Interviewer: The target is the SIS domain of a putative glutamine--fructose-6-phosphate aminotransferase [isomerizing] from Saccharomyces cerevisiae.

Target sequence: WLTELRRAKRIIMIASKASFHSCLAARPIFEELMEVPVNVELALDFVDRNCCIFRNDVCIFVSRSGETTDTINALNYCIKKEAVTIGVVNCSGSSISRFTHCGVHTNTGPEKGIATTKSYTSQYIALVMIALWMSEDLVS

Starting nanobody, numbered sequentially: EVQLVESGGGLVQPGRSLTLSCAASGFVDGILVGGWYRQAPGKQRELVAAIGRRRTLYADSVKGRFTISRDNAKNSIYLQMNSLRPEDTALYYCAAFDADTGTLYWGQGTQVTVSS

Predicted starting complex, target first:
């Protein structure tokens, strides 16, 4: 997966509802670290527009449950177009985690201090850490 | 079992220094990306610093004062906090990404209080 990620010329983050807002918050950091164009798309609108997807696109699907129907439909569309797909979900075993080329699990759960690990903040921090990881392989 | 354990927090006077440590256990292939975030009472959570294999990222509020580092042999991440200010008072959390499992792990936090 690292070889395909190193070739990324554009990043598309695809999500619904609260996860869409996490992507919007992370977009500036992704652009800064990756030095490629970064688009943030609502999953339903993305599929309805028949967006052009190229071989060097990396599509990141962000869903807390990993079972969001609109986001799964967008994932299937990107797979048919042979884009590289990354899932960012709470735990493994979800549809998005299983069907993406690379699953990233935020690993949030019910804890006594859960507000720090269970919230929208965990998706944002995960996206920043993914961006840092990818930037070390894609941008010199 | 994978765990992240923070240490090094405490009460210090403004202008002094602290070093936070985050020891990871149970990582098979080590930490790929690590980071620190903090939350002060009544404030939003913010990422403080992150470190990959060679790159670092800092929040603007801590640039020039804080330094993140790592020791791969000990599976540990450190945050050197210099020139501490009262506004740095917060609960500081470690986070680490294991790319082989695709999983983020979260610490429980260590309190830093900067007060005269």
């Amino acid at each position: 997966w690292l070889t395909e990620l190193r070739r990324a010329k554009r990043i598309i983050m695809i999500a619904s509802k609260a996860s869409f807002h996490s992507c919007l918050a992370a977009r500036p950091i992704f652009e800064e670290l990756m030095e490629v164009p970064v688009n943030v798309e609502l999953a339903l609108d993305f599929v309805d527009r028949n967006c052009c997807i190229f071989r060097n696109d990396v599509c990141i699907f962000v869903s807390r449950s990993g079972e969001t129907t609109d986001t799964i439909n967008a994932l299937n569309y990107c797979i048919k177009k042979e884009a590289v797909t990354i899932g960012v979900v709470n735990c493994s075993g979800s549809s998005i985690s299983r069907f993406t080329h690379c699953g990233v699990h935020t690993n949030t759960g019910p804890e006594k201090g859960i507000a720090t690990t269970k919230s929208y903040t965990s998706q944002y921090i995960a996206l920043v850490m993914i961006a840092l990881w990818m930037s070390e392989d894609l941008v010199s | 079992e994978v765990q992240l354990v923070e240490s090094g927090g405490g009460l210090v006077q403004p202008g002094r220094s602290l070093t936070l440590s985050c020891a990871a256990s149970g990582f098979v292939d080590g930490i790929l990306v690590g980071g620190w975030y903090r939350q002060a009472p009544g404030k939003q959570r913010e990422l403080v610093a992150a470190i990959g294999r060679r790159r670092t990222l800092y929040a603007d509020s801590v640039k020039g004062r804080f330094t993140i580092s790592r020791d791969n042999a000990k599976n540990s991440i450190y945050l050197q906090m210099n020139s501490l200010r009262p506004e740095d008072t917060a609960l500081y959390y470690c986070a680490a990404f294991d790319a082989d499992t695709g999983t983020l792990y979260w610490g429980q936090g260590t309190q830093v209080t900067v007060s005269s």

Designer: Every structure and binding outcome here is a computed prediction, with no assay behind it.

Interviewer: Does Phe97Ile, in the binder's CDR3, strengthen binding?

Designer: No, predicted binding gets weaker, so the starting design remains the baseline. The phenylalanine lies against target Val104 and Trp133. Isoleucine keeps the first and reaches target Met129, but loses the tryptophan. An aromatic ring probably fills this space between strand and helix better.

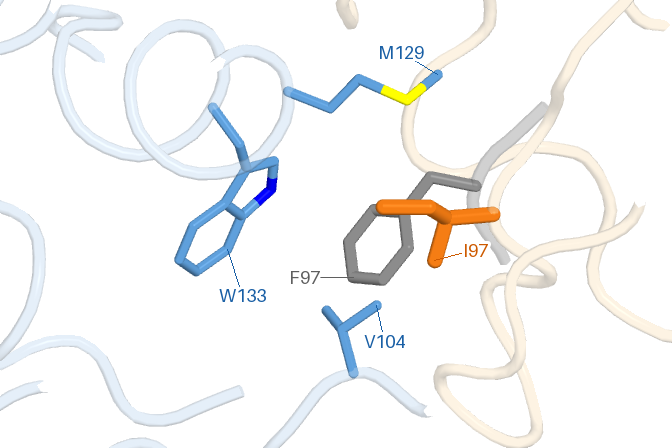
Phe97Ile is shown with the old side chain gray, the new one orange, and target Val104, Met129 and Trp133 blue. Each close-up shows one of several predicted models, with close polar atoms joined by dashes; the text follows the consensus of the predictions, so the two can differ.

Interviewer: Does Val33Ala/Thr103Ile make a better or a worse binder?

Designer: Neither; it is predicted to stay comparable, and the baseline stands. In CDR1, alanine retains target Met129 but falls short of Leu132 and Trp133. In CDR3, isoleucine meets target Asn107 just as threonine does. The pair doesn't reveal either edit's separate effect.

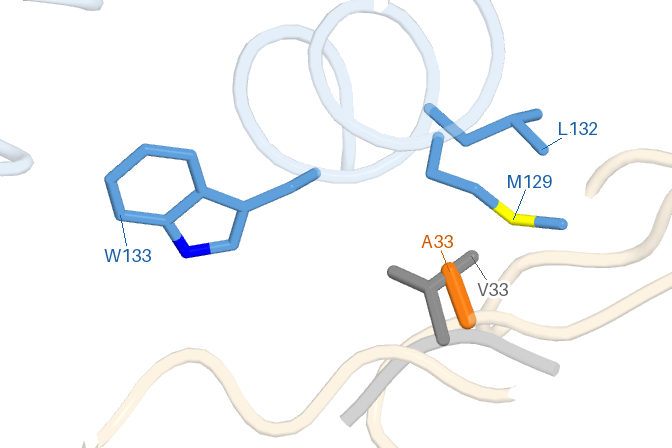
Val33Ala is shown beside target Met129, Leu132 and Trp133.

Interviewer: How's binding affected by Gly102Val in CDR3?

Designer: Positively, in the prediction, and this becomes the baseline. Valine preserves glycine's backbone-to-backbone hydrogen bond with target His105 and adds a side chain against target Val104. Binder Phe97 also shifts from target Trp133 to Met129 and Ile130. The likely benefit is covering more nonpolar surface while staying paired with the target strand.

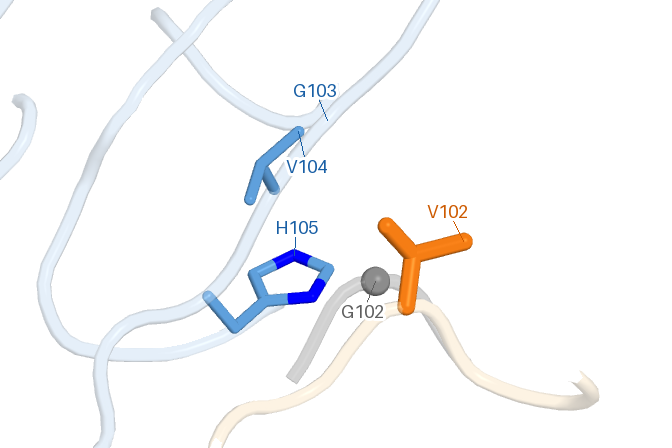
Gly102Val appears with target Gly103, Val104 and His105.

Interviewer: Pick the word for binding with Phe97Ile/Val102Phe: stronger or weaker?

Designer: Slightly weaker, as modelled, so neither edit stays. Binder Ile97 loses the ring's contact with target Ile130. Binder Phe102 keeps the backbone bond but trades target Val104 for Trp133 and Ser140. Phe97Ile is unfavorable alone in the first round, so the larger residue at binder position 102 needn't be at fault.

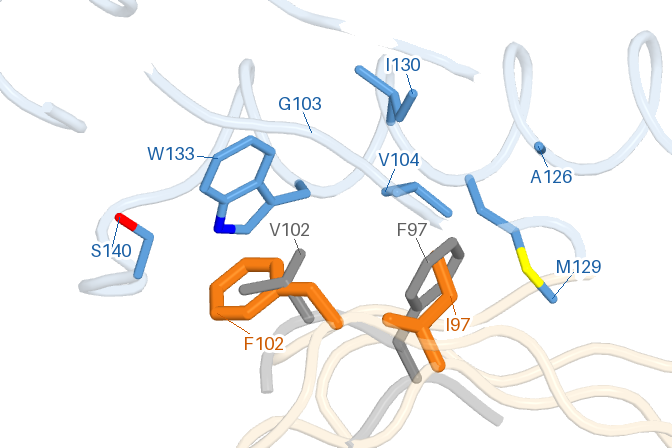
Phe97Ile/Val102Phe is drawn with target residues including Val104, Met129, Ile130, Trp133 and Ser140.

Interviewer: Does Val33Ala by itself strengthen binding?

Designer: No, computed binding is slightly weaker, and the baseline keeps valine. That side chain touches target Met129 and Trp133, whereas alanine reaches only the methionine. Reduced hydrophobic contact could explain the small cost, though several polar contacts also rearrange elsewhere.

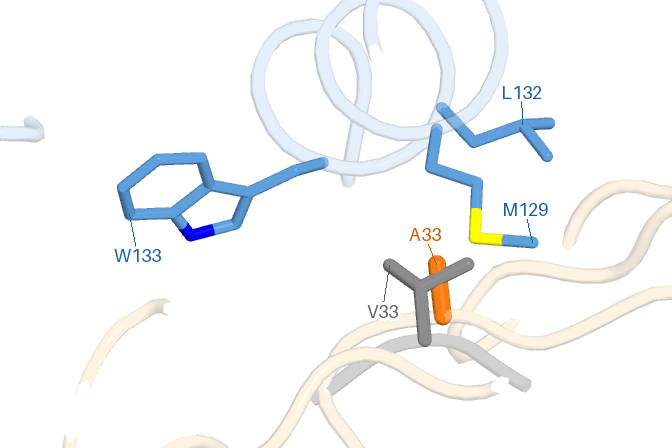
Val33Ala appears with target Met129, Leu132 and Trp133.

Interviewer: Is the binder better or worse with Asp29Ser in CDR1?

Designer: Neither; expected binding is comparable, so the edit is dropped. Neither aspartate nor serine makes a lasting contact with the target, which may be why removing the charge matters little.

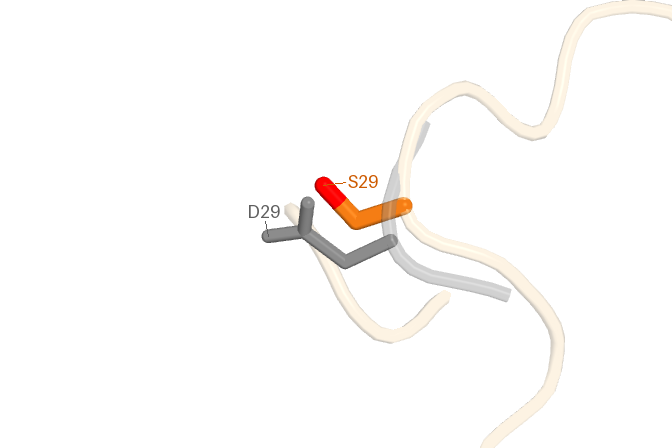
Asp29Ser is shown with no target residue near enough to draw.

Interviewer: How does Arg53Tyr/Arg54Thr, in CDR2, affect binding?

Designer: It doesn't, really, according to the prediction, and the baseline holds. Both positions hydrogen-bond to target Glu136 through their backbones before and after, which plausibly makes the arginine side chains replaceable. Tyrosine adds a contact with target Val139, without a net gain for the pair.

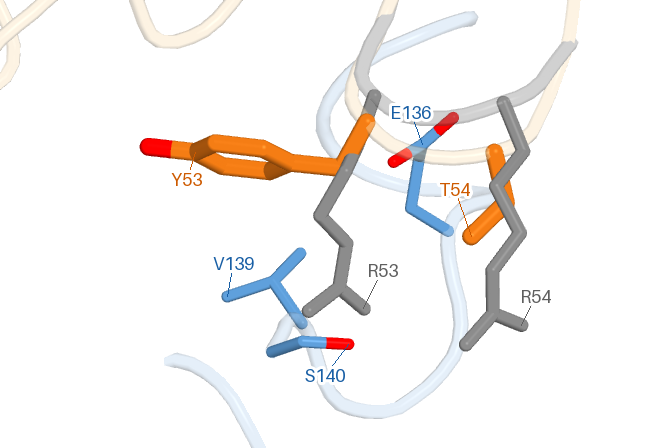
Arg53Tyr/Arg54Thr is shown near target Glu136, Val139 and Ser140.

Interviewer: Stronger or weaker with Ala96Ile/Thr103Ser in CDR3?

Designer: Neither; modelled binding is about equal, and both edits are left behind. Binder position 96 only grazes target Met129 with either side chain. At binder position 103, threonine's packing against target His105 and Asn107 gives way to a serine hydrogen bond with that histidine, possibly an even exchange.

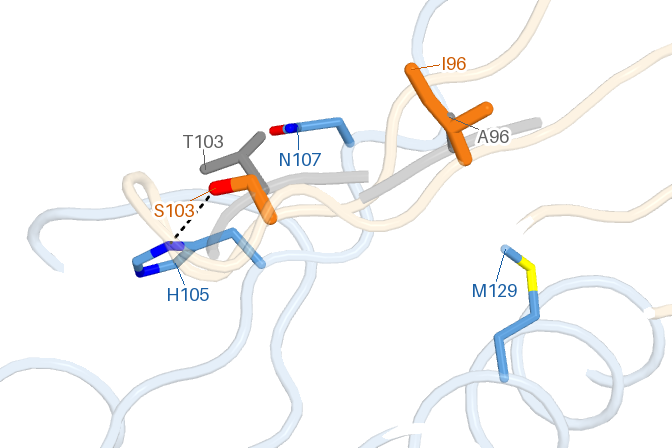
Ala96Ile/Thr103Ser appears with target His105, Asn107 and Met129.

Interviewer: Does Leu104Gln, also in CDR3, strengthen binding?

Designer: No, predicted binding gets weaker, so leucine stays. It nestles among target Thr106, Ala126 and Met129. Glutamine preserves the backbone bonds to target His105 and Asn107 but loses Ala126 and Met129. Its polar amide seems poorly suited to this largely nonpolar pocket.

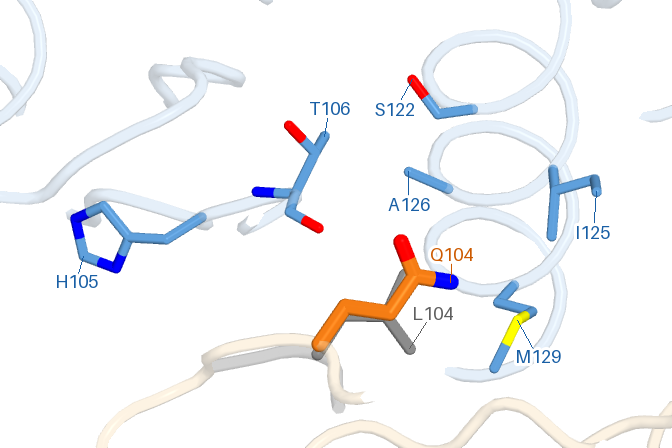
Leu104Gln is drawn with target His105, Thr106, Ser122, Ile125, Ala126 and Met129.

Interviewer: Does Leu32His in CDR1 give a better or a worse binder?

Designer: A slightly better one, as computed, and it becomes the baseline. Leucine rests on target Trp133, while histidine merely brushes target Asp137. Meanwhile, binder Phe97 returns to target Trp133 at the expense of Met129 and Ile130. These contacts don't clearly explain the gain.

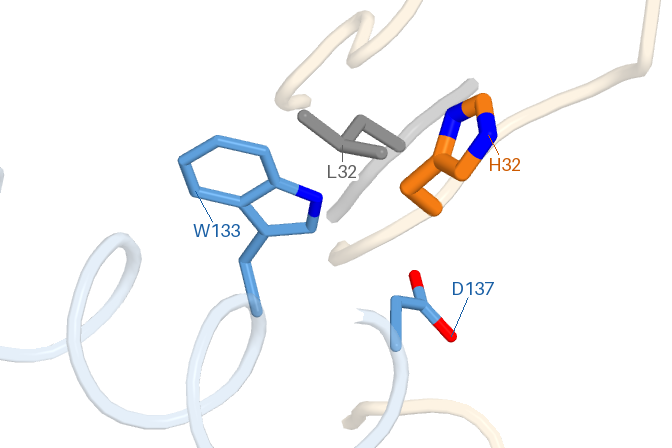
Leu32His is shown beside target Trp133 and Asp137.

Interviewer: How's binding affected by Val33Ala/Val102Met?

Designer: Positively, the prediction says, and both edits enter the baseline. Methionine keeps valine's contact with target Val104 and backbone bond to His105, and extends to Trp133. Alanine gives up that tryptophan but retains target Met129 and Leu132. The flexible methionine may cover surface that alanine vacates. Val33Ala alone is slightly unfavorable on an earlier baseline, but no round isolates Val102Met, so the gain belongs to the pair.

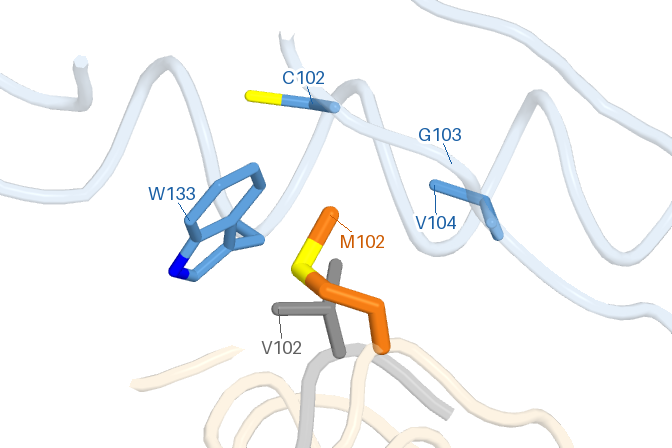
Val102Met appears with target Cys102, Gly103, Val104 and Trp133.

Interviewer: Which word fits binding with Arg54Lys in CDR2: stronger or weaker?

Designer: Neither; it is expected to be about equal, so arginine remains. Its hydrogen bond to the backbone of target Glu136 disappears, and lysine hardly reaches that residue. The bond apparently contributes little.

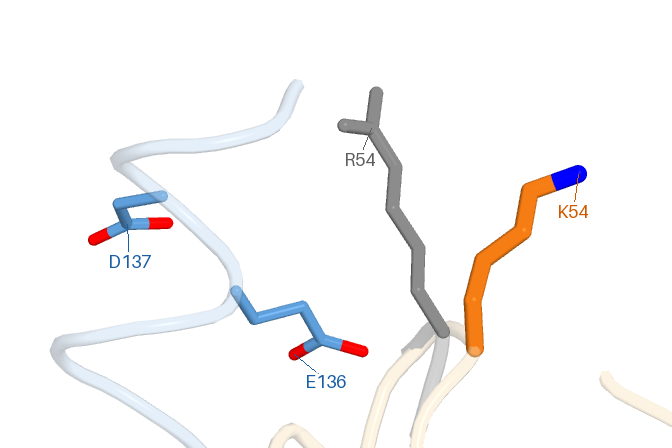
Arg54Lys is shown near target Glu136 and Asp137.

Interviewer: Does Leu104Tyr in CDR3 strengthen binding?

Designer: No, modelled binding gets far weaker, and the baseline is unchanged. Tyrosine still pairs with the target backbone, touches target Ile125 and hydrogen-bonds to the backbone of Ser122, but loses leucine's contact with Met129. Binder Leu47, in the framework, also separates from target Tyr124 and Val128. The bulky, polar-tipped ring may fit only by disturbing how the nanobody sits on the helix.

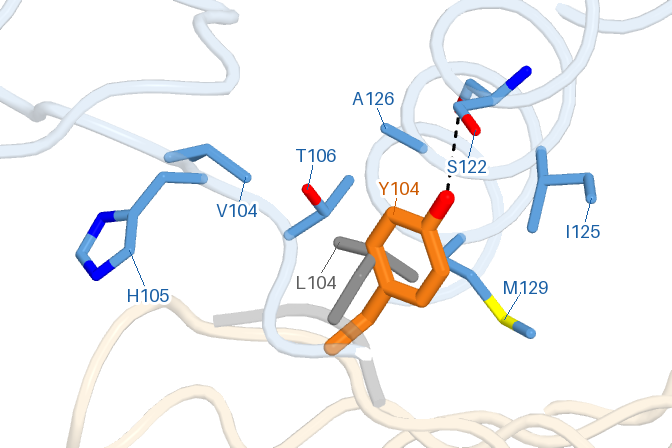
Leu104Tyr is drawn with target residues including His105, Thr106, Ser122, Ile125, Ala126 and Met129.

Interviewer: Is the binder better or worse with Arg53Asn in CDR2?

Designer: Neither; predicted binding stays comparable, and the edit isn't kept. Asparagine still lies against target Glu136 but cannot form arginine's salt bridge, suggesting that this charge pair is dispensable.

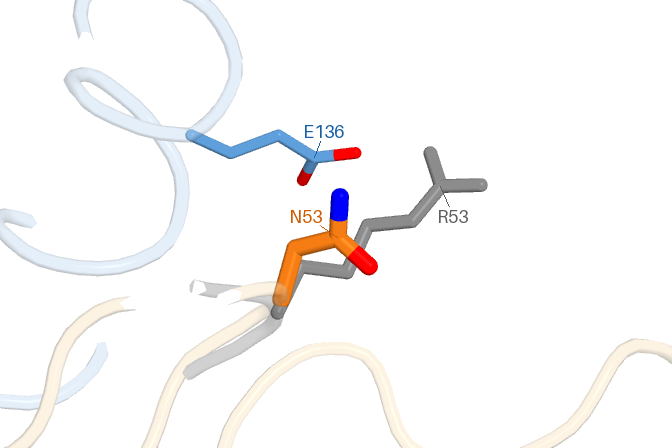
Arg53Asn is shown beside target Glu136.

Interviewer: How's binding affected by Gly34Thr in CDR1?

Designer: It isn't, really, as computed, so glycine stays. Both residues only skim target Met129, and the added side chain seems to find little to grip.

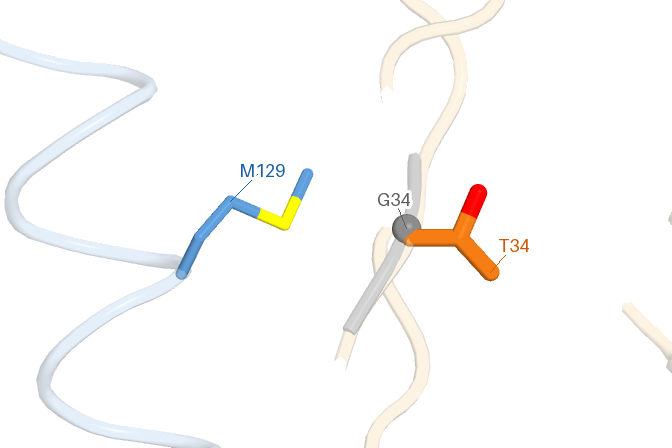
Gly34Thr appears with target Met129.

Interviewer: Which design comes out best overall?

Designer: The one carrying Leu32His/Val33Ala/Gly102Met relative to the start. It is predicted to bind far better than the starting nanobody, and its interface is modelled with confidence.

Its sequence: EVQLVESGGGLVQPGRSLTLSCAASGFVDGIHAGGWYRQAPGKQRELVAAIGRRRTLYADSVKGRFTISRDNAKNSIYLQMNSLRPEDTALYYCAAFDADTMTLYWGQGTQVTVSS

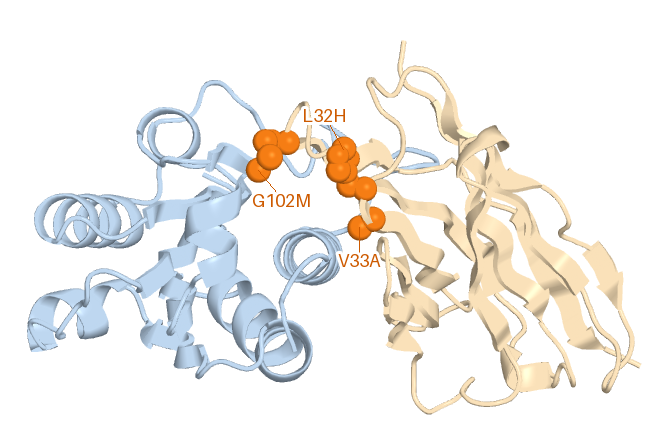
The whole complex is shown with the target pale blue, the binder pale orange and the side chains of Leu32His/Val33Ala/Gly102Met as orange spheres.

Interviewer: What does this target want from a binder?

Designer: The predictions favor a CDR3 that bonds through its backbone to target His105 and Asn107 while covering target Val104, Ala126, Met129 and Trp133 with nonpolar side chains. On the binder, that means leucine at 104, phenylalanine at 97 and a hydrophobic residue at 102, with methionine there doing well alongside alanine at 33. Histidine at 32 is slightly preferred, for unclear reasons. Binder framework residues Tyr37, Leu47 and Trp106 lie along the target helix, though no edit tests them.

The edits at binder positions 29, 34, 53, 54, 96 and 103, some made only in pairs, leave predicted binding about level. What the predictions disfavor is swapping the ring of binder Phe97 for isoleucine, shrinking binder Val33 alone, and replacing binder Leu104 with a polar residue or, especially, a bulky tyrosine.